# Tuning a minibinder against a Bacteroidota cytidine deaminase

Target, cytidine deaminase from Bacteroidota (possibly a single domain): MGKKIEIRANYELFSKAEELPAIEAELLLRAHAACDTAYAPYSEFRVGAAALLENGEIVLGSNQENAAYPSTICAERAAVFAAAAQFPGVVIRAVAIRVKTAGERVERPISPCGACRQVLFEFEWRQETPIQLLLQGDKGDIYRIASTKSLLPLLFDPSFL

Starting binder, 76 residues: GRFGLSEREERQLRKYARNFAEDLRDVGLEAELDDPDSPLARRLVRFFAEQFRQQFGVDLPDDIEELVEILREFLR

Predicted starting complex, target first:
């Protein structure tokens, strides 16, 4: 009989942004504004992201869709790639992710897709400092997650190579 | 018009300001604009101006009090 191993992942739920530190509320505001620069004609799912760096800079990203779907870049990936290019070696403390949709406003926190979870984790791994995630839809509840590891219970990291 | 803007640009500014004010309210930052000398208030209104320039190609003056007043019209 094999042993069962339990892995626990926790996140905090906030029903009002006022419950967050002002800098986290600002990060969510900026992520929401970033949705406006998205190119999303195929999904009409405009995603925005804001990366807060250790030096106080905030770098924005938005999803850029492509007719060849695998060439699409998600908002959070765009943000962290731009942050690394603009501020090489500077730790990313947090990433906020939000969405605007063409129809009814999404009220559930949006979560990174599996590919982007792996991308965000790579940044966390290489900098050796957790990246906090702030997830919110167009409005509504907010999830605050202390580390990208919480989204990937069984990680693939460079130590396997 | 305001800041030398065309009638179209002024309509764009007013619509954008309304939406930004709603966003401030949604994240609980609207009261920060009560003190224009606050570093956070200054950051927020400069961000507003930067986003407007990025979206519409129109520069707004870096006049913190005037930018705060534009947004406050939609928070009353």
């Amino acid at each position: 009989m094999g042993k069962k191993i339990e892995i626990r992942a926790n996140y905090e739920l906030f029903s009002k942004a006022e419950e967050l530190p002002a800098i986290e509320a600002e990060l969510l505001l900026r992520a929401h504004a970033a949705c406006d620069t998205a190119y999303a004609p195929y999904s009409e799912f405009r995603v925005g992201a804001a990366a807060l760096l250790e030096n106080g800079e905030i770098v924005l990203g938005s999803n850029q869709e492509n007719a060849a779907y695998p060439s699409t870049i998600c908002a959070e990936r765009a943000a962290v790639f731009a942050a690394a290019a603009q501020f090489p070696g500077v730790v990313i403390r947090a990433v906020a992710i939000r969405v605007k949709t063409a129809g009814e406003r999404v009220e559930r926190p949006i979560s990174p897709c599996g590919a982007c979870r792996q991308v965000l984790f790579e940044f966390e791994w290489r900098q050796e400092t957790p990246i906090q995630l702030l997830l919110q839809g167009d409005k509504g509840d907010i999830y605050r997650i202390a580390s990208t590891k919480s989204l990937l219970p069984l990680l693939f990291d460079p130590s396997f190579l | 018009g305001r800041f030398g803007l065309s009638e179209r640009e002024e309509r764009q500014l007013r619509k954008y300001a309304r939406n930004f004010a709603e966003d401030l309210r949604d994240v609980g930052l609207e009261a920060e604009l009560d003190d224009p000398d606050s570093p956070l208030a200054r950051r927020l209104v400069r961000f507003f101006a930067e986003q407007f320039r990025q979206q519409f190609g129109v520069d707004l003056p870096d006049d913190i009090e005037e930018l705060v007043e534009i947004l406050r019209e939609f928070l009353r």

The site centred on a target helix running through A22, A25, E26, L29, R30, H32 and A33, flanked by loop residues such as R105. From the binder's first helix, D23 hydrogen-bonded to target H32, D26 formed a salt bridge with target R105, and V27 rested on target A25 and L29. In the following loop, the binder's own L29 lay against target A25 and E26. From the second helix, R43 paired with target E26 near the like-charged R30, while F47 covered target R30, A33 and L60.

All structures and binding effects here were computed, and none was measured. Each round edited the incumbent, the best binder so far, and was compared with it.

## The two helices along the target helix

Round 1 combined D23H and Q51L, and predicted binding was much weaker. Binder D23 had hydrogen-bonded to target H32, while binder Q51 only grazed target A33 and L60. Removing a carboxylate suited to histidine may have mattered, but the variant could not be placed reliably and the two edits cannot be separated.

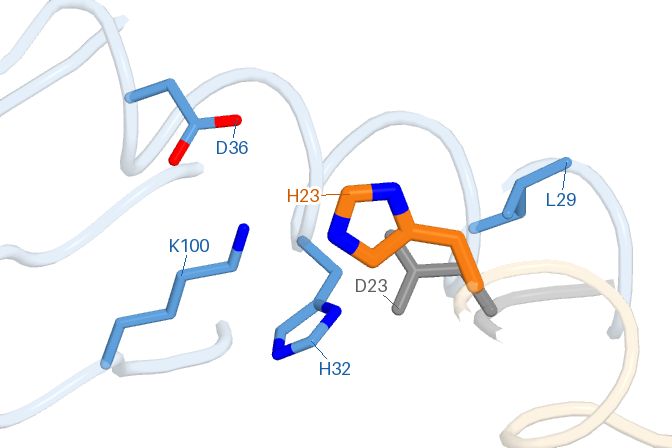
D23H beside target L29, H32, D36 and K100, with the old side chain gray, the new one orange and target residues blue. Dashes in these pictures mark polar contacts in a single prediction; a bond that most other predictions lack is treated as absent in the text.

Round 2 tried L24I alone, and the modelled interaction got stronger. In the first helix, leucine had only brushed target L29, whereas isoleucine packed against it. Binder L40 also settled onto target E26. Branching nearer the backbone probably suited that nonpolar contact in this arrangement. This design became the incumbent.

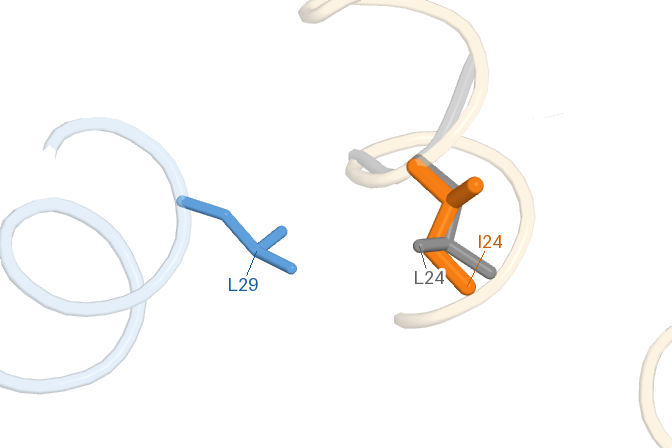
L24I with target L29.

With F20M, I24V, L40G and Q55T in round 3, computed binding went down. Binder V24 still packed on target L29, M20 and T55 stayed marginal, and binder Y16 gained a hydrogen bond to target D36. Glycine at binder position 40, however, had no side chain to lay against target E26, a plausible contributor to the loss.

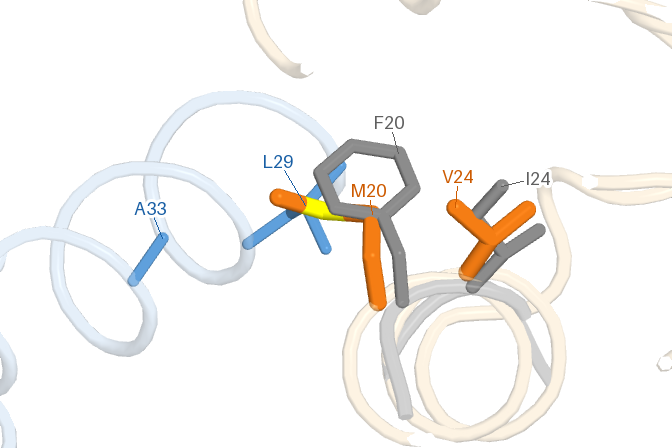
I24V and F20M with target L29 and A33.

Round 4 brought G4D, D23E, I24L and L44I, for a large predicted loss. The binder shifted, and its longer E23 failed to keep the hydrogen bond to target H32. Binder L24 still packed on target L29, but D4 and I44 made no steady contact, and binder L29 left target A22 and E26. No single edit can be blamed.

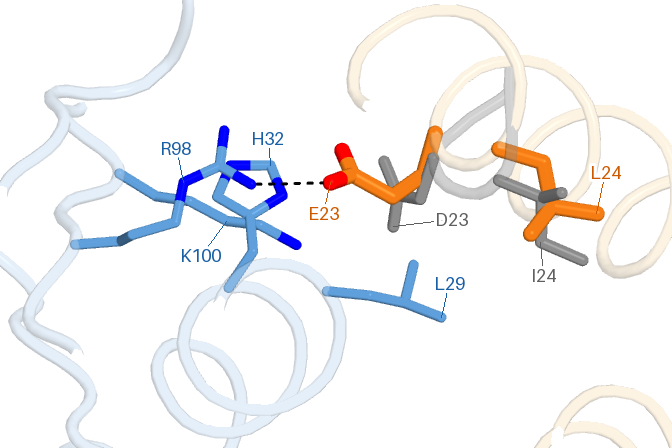
D23E and I24L with target L29, H32, R98 and K100.

## The connecting loop and its neighbours

In round 5, A31N and E32A made predicted binding far weaker. Neither loop position had held a steady contact before. Now binder N31 hydrogen-bonded to target E18, A32 grazed it, and binder V27 and G28 made backbone hydrogen bonds with target A17. The pose moved, though, costing binder D23 its bond to target H32 and binder L29 its packing on target A22 and E26. The new contacts apparently did not compensate.

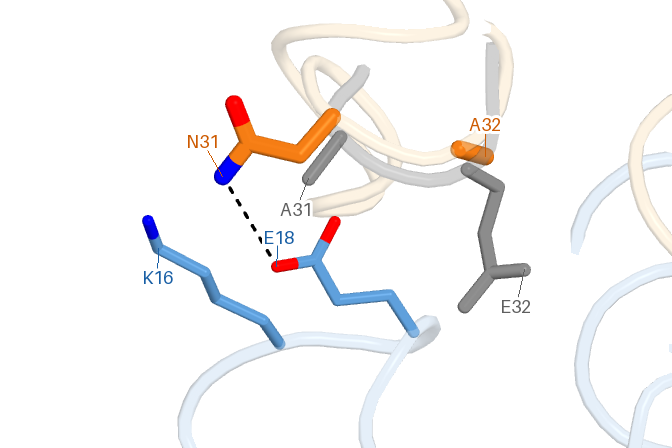
A31N and E32A near target K16 and E18, with the old binder laid onto the new pose.

Round 6 made D26A, G28N, R43K and Q55S. The predicted effect was strongly negative, with no trustworthy pose. In the incumbent, binder D26, G28 and Q55 touched the target only lightly, while R43 formed a salt bridge with target E26. Lysine keeps that charge but lacks arginine's broad hydrogen-bonding head, which is one possible explanation.

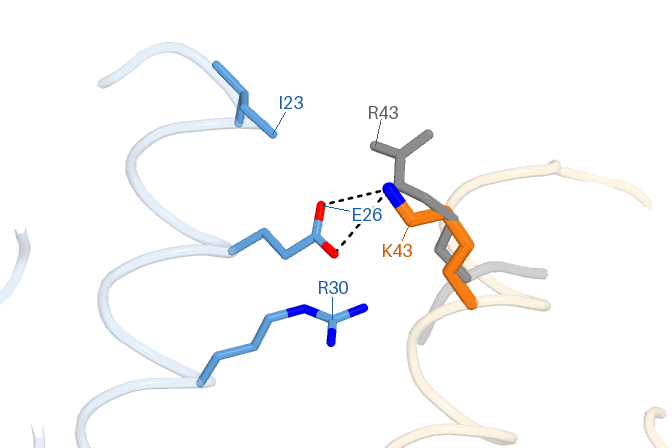
R43K with target I23, E26 and R30.

## The second helix at target E26, R30 and A33

F47R and Q55A, in round 7, sent computed binding sharply down and left the pose uncertain. Binder Q55 had merely skimmed target D36, but F47 had covered target R30, A33 and L60. Arginine would put a positive charge on a largely nonpolar patch beside another arginine, making it the likelier culprit.

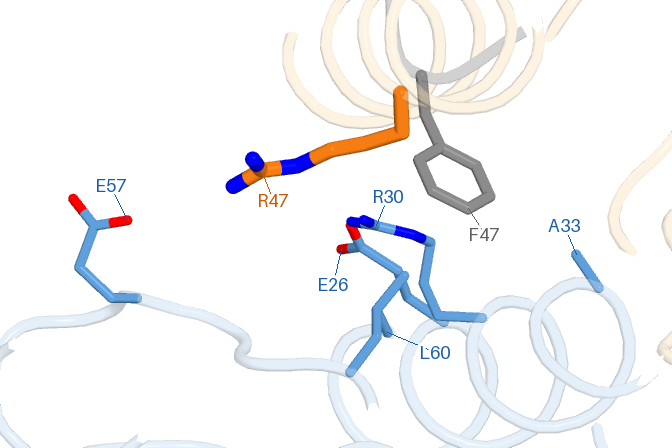
F47R with target E26, R30, A33, E57 and L60.

Round 8 tested F47Y by itself, and the modelled interaction got much weaker. Tyrosine kept the packing on target R30 but lost target A33 and L60. Binder D23 also lost its bond to target H32, although binder D26 gained a salt bridge with target R98. Since only a hydroxyl was added, the patch seems to tolerate little extra size or polarity.

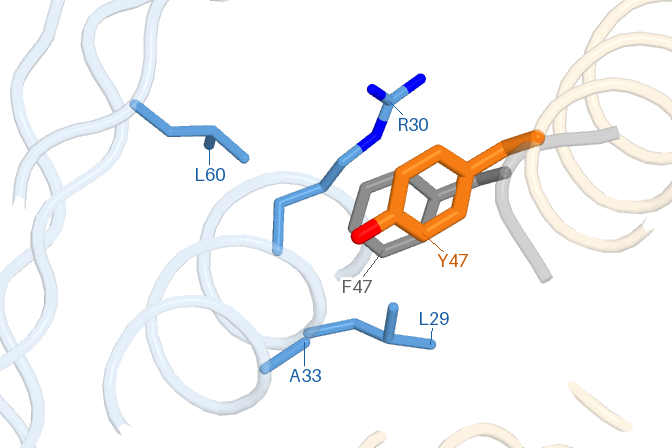
F47Y with target L29, R30, A33 and L60.

A large predicted loss followed D23Y, L40N, R43I and Q51V in round 9. The edits replaced the binder's partner for target H32 with a bulky ring, made position 40 polar, and removed the charge that paired with target E26. Any of these could have hurt, and there was no dependable pose to inspect.

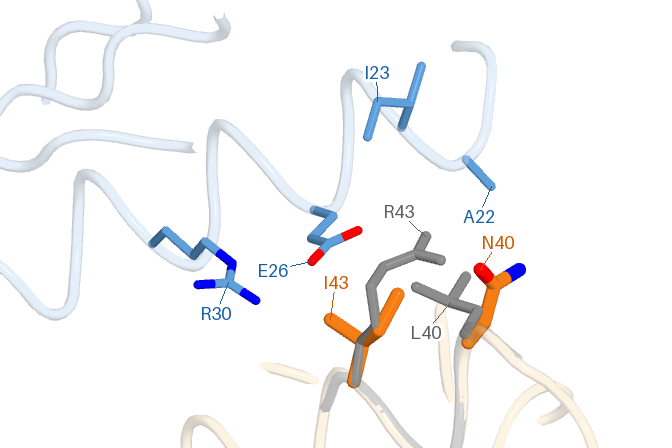
R43I and L40N near target A22, I23, E26 and R30, with the variant laid onto the earlier design's pose.

## The turn out of the first helix

Round 10 introduced V27R, G28A, L29G and L44V, and computed binding fell steeply. Binder V27 had packed on target A17 and L29, and binder L29 on target A22, A25 and E26. Replacing one with a long charged side chain and stripping the other probably dismantled this nonpolar cluster, though the variant's placement was uncertain.

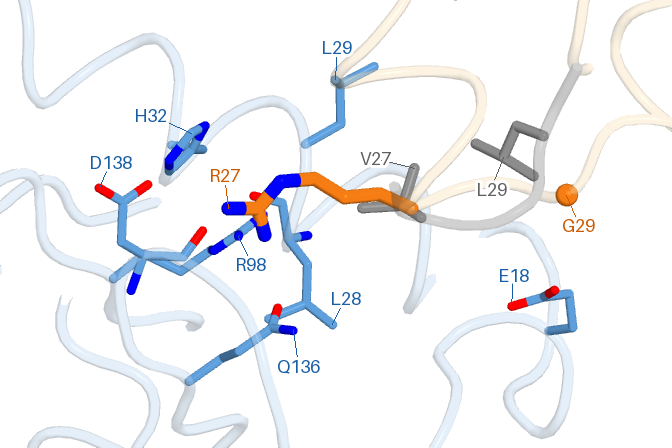
V27R and L29G near target E18, L28, L29, H32, R98, Q136 and D138, with the variant laid onto the earlier design's pose.

For G28R and L44S in round 11, predicted binding was far weaker, without a reliable pose. Binder G28 had only brushed target E18, and binder L44 target E26 and L29, so those contacts explain little. Glycine may permit a turn that other residues strain, and serine may weaken the binder's own packing.

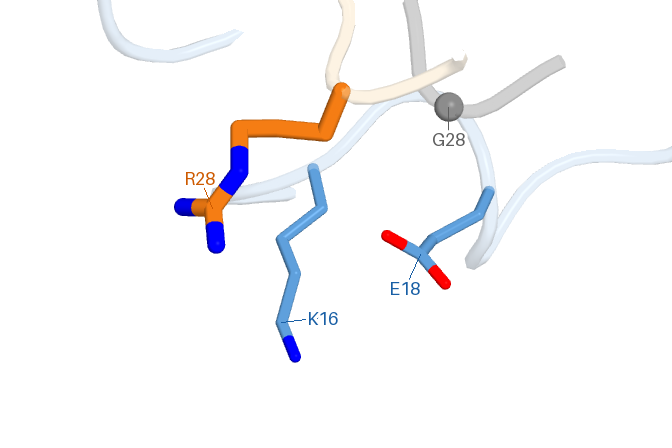
G28R with target K16 and E18.

## Around target H32

Round 12 paired D23E with Q51Y and gave a predicted loss. Binder E23 kept the hydrogen bond to target H32, packed on target L29 and H32, and formed a salt bridge with target K100. Binder Y51 stayed peripheral. The extra reach also brought E23 near the like-charged target D36, which may have offset these gains.

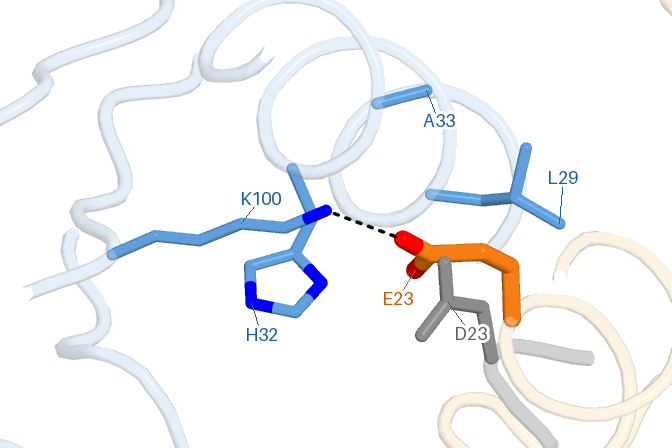
D23E with target L29, H32, A33 and K100.

When round 13 combined D23E with G28Q, the modelled interaction weakened greatly. Binder E23 again bonded to target H32, and Q28 reached the backbone of target S15. However, binder V27 left target A17, and binder F47 traded target L60 for L29. Losing the glycine may have disturbed the fit, but neither edit was isolated.

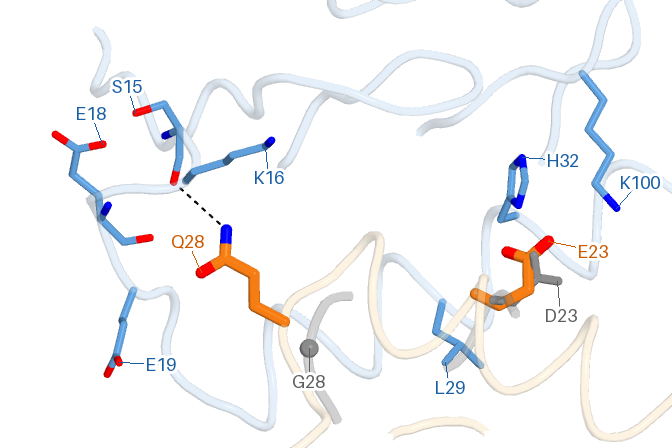
D23E and G28Q with target S15, K16, E18, E19, L29, H32 and K100.

## The nonpolar face

Round 14 tried L29F, L40A, F47W and Q51K, with a heavily negative predicted effect. Binder positions 29 and 47, already packed against the target helix, both grew, while position 40 shrank from its contact with target E26. Crowding is plausible, but no credible pose emerged to show it.

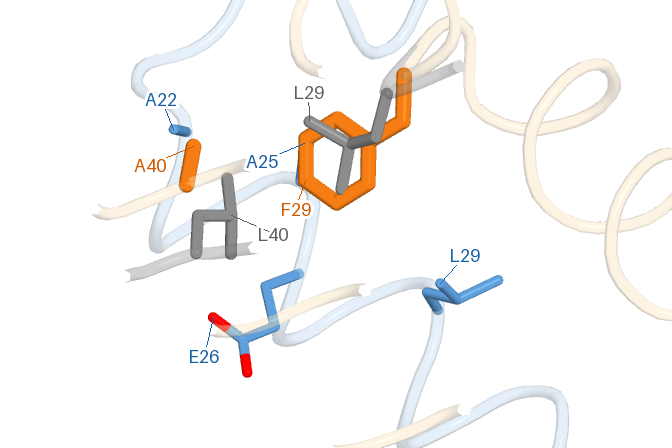
L29F and L40A with target A22, A25, E26 and L29.

After F20A, I24V, F47E and Q51E in round 15, computed binding dropped a long way and the pose was again unresolved. Two binder side chains facing target L29 became smaller, and two acids arrived by target A33 and L60. Any attraction to target R30 presumably could not replace the lost nonpolar surface.

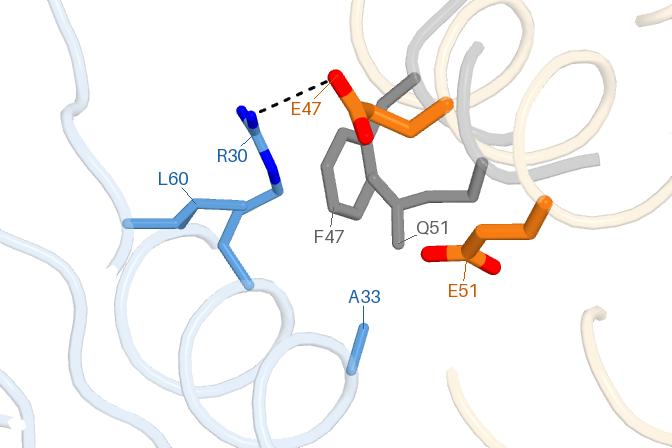
F47E and Q51E with target R30, A33 and L60.

Round 16 made A31N, P39E, L40I and L44I, and the result was a predicted gain. Binder I40 kept the packing on target E26, and I44 packed on target L29, which leucine had only grazed. Binder F20 joined it there, while binder V27 exchanged target A17 for L28. Binder N31 and E39 had no steady contacts. Closer nonpolar packing probably helped, though the credit belongs to the set. All four edits entered the incumbent.

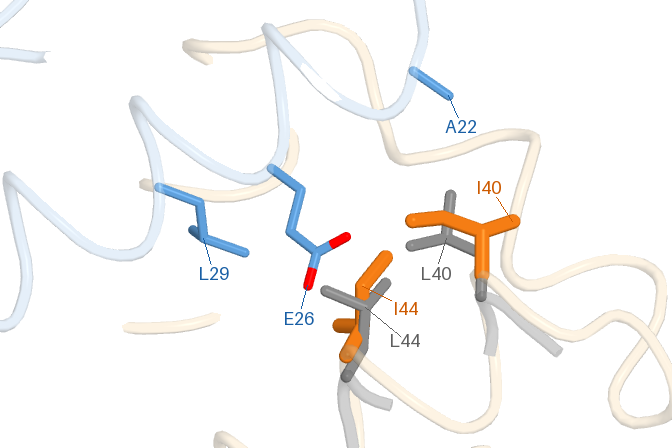
L40I and L44I with target A22, E26 and L29.

## The polar edges

D23S and D26A in round 17 left predicted binding much weaker. Binder S23 still hydrogen-bonded to target H32, but A26 could not keep the salt bridge with target R105. Binder F20, V27 and L29 also lost some packing. Removing two acids beside target R98, K100 and R105 likely cost electrostatic attraction.

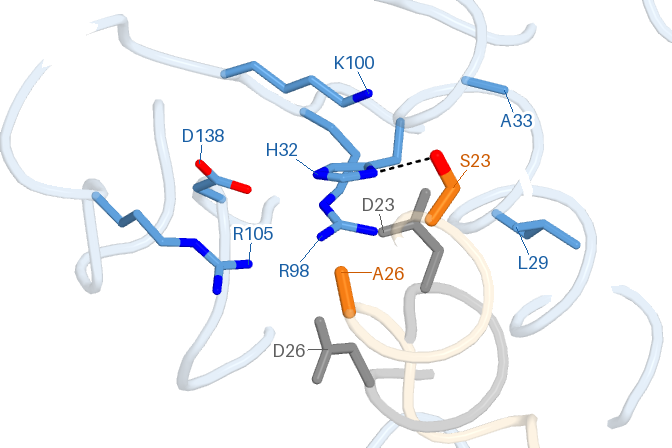
D26A and D23S with target L29, H32, A33, R98, K100, R105 and D138.

Round 18 applied I24L and E32A, and computed binding went up. Binder L24 still packed on target L29. Where binder E32 had skimmed target A22, A32 made a backbone hydrogen bond to target E18. The pose shifted, with binder V27 bonding backbone to backbone with target A17, binder D26 packing on target K139, and some packing on target A22, A25 and L29 lost. Removing an acid near target E18 may have eased the loop's approach. Yet N31 with A32 had fared badly in round 5, so any benefit seems to depend on the surrounding residues. Both edits were kept.

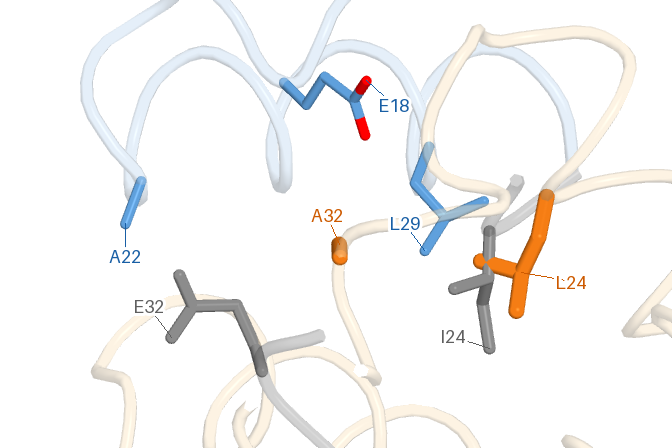
I24L and E32A with target E18, A22 and L29.

## What the target wants from a binder

The round 18 design was the best overall, with a confidently modelled interface and far stronger predicted binding than the start. It carried A31N, E32A, P39E, L40I and L44I, with position 24 back to leucine.

Final binder: GRFGLSEREERQLRKYARNFAEDLRDVGLENALDDPDSEIARRIVRFFAEQFRQQFGVDLPDDIEELVEILREFLR

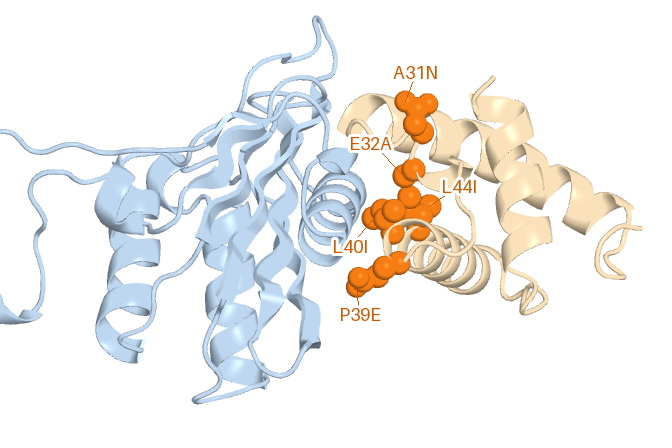
The final complex, with the target pale blue, the binder pale orange and side chains that differ from the start as orange spheres.

The predictions favored nonpolar side chains of moderate size along the target helix: binder L24 on target L29, V27 on target L28 and R98, L29 on target A17, E18 and A25, and I40 on target A22. Phenylalanine at binder position 47, over target L29, R30 and A33, had the clearest support, since even tyrosine brought a large predicted loss.

Around that core, they favored complementary charges: binder D26 with target R105, E30 with target K16, R43 with target E26, and E50 with target R30. In the loop, binder V27, G28, N31 and A32 held target A17 and E18 through hydrogen bonds involving the backbone.

They disfavored enlarging or charging the nonpolar anchors, shrinking binder position 40 or making it polar, and replacing binder D23, G28 or R43, although that evidence came from combined edits. Extra polar contacts alone were a poor guide to predicted binding, and the loop was best judged together with the helices that positioned it.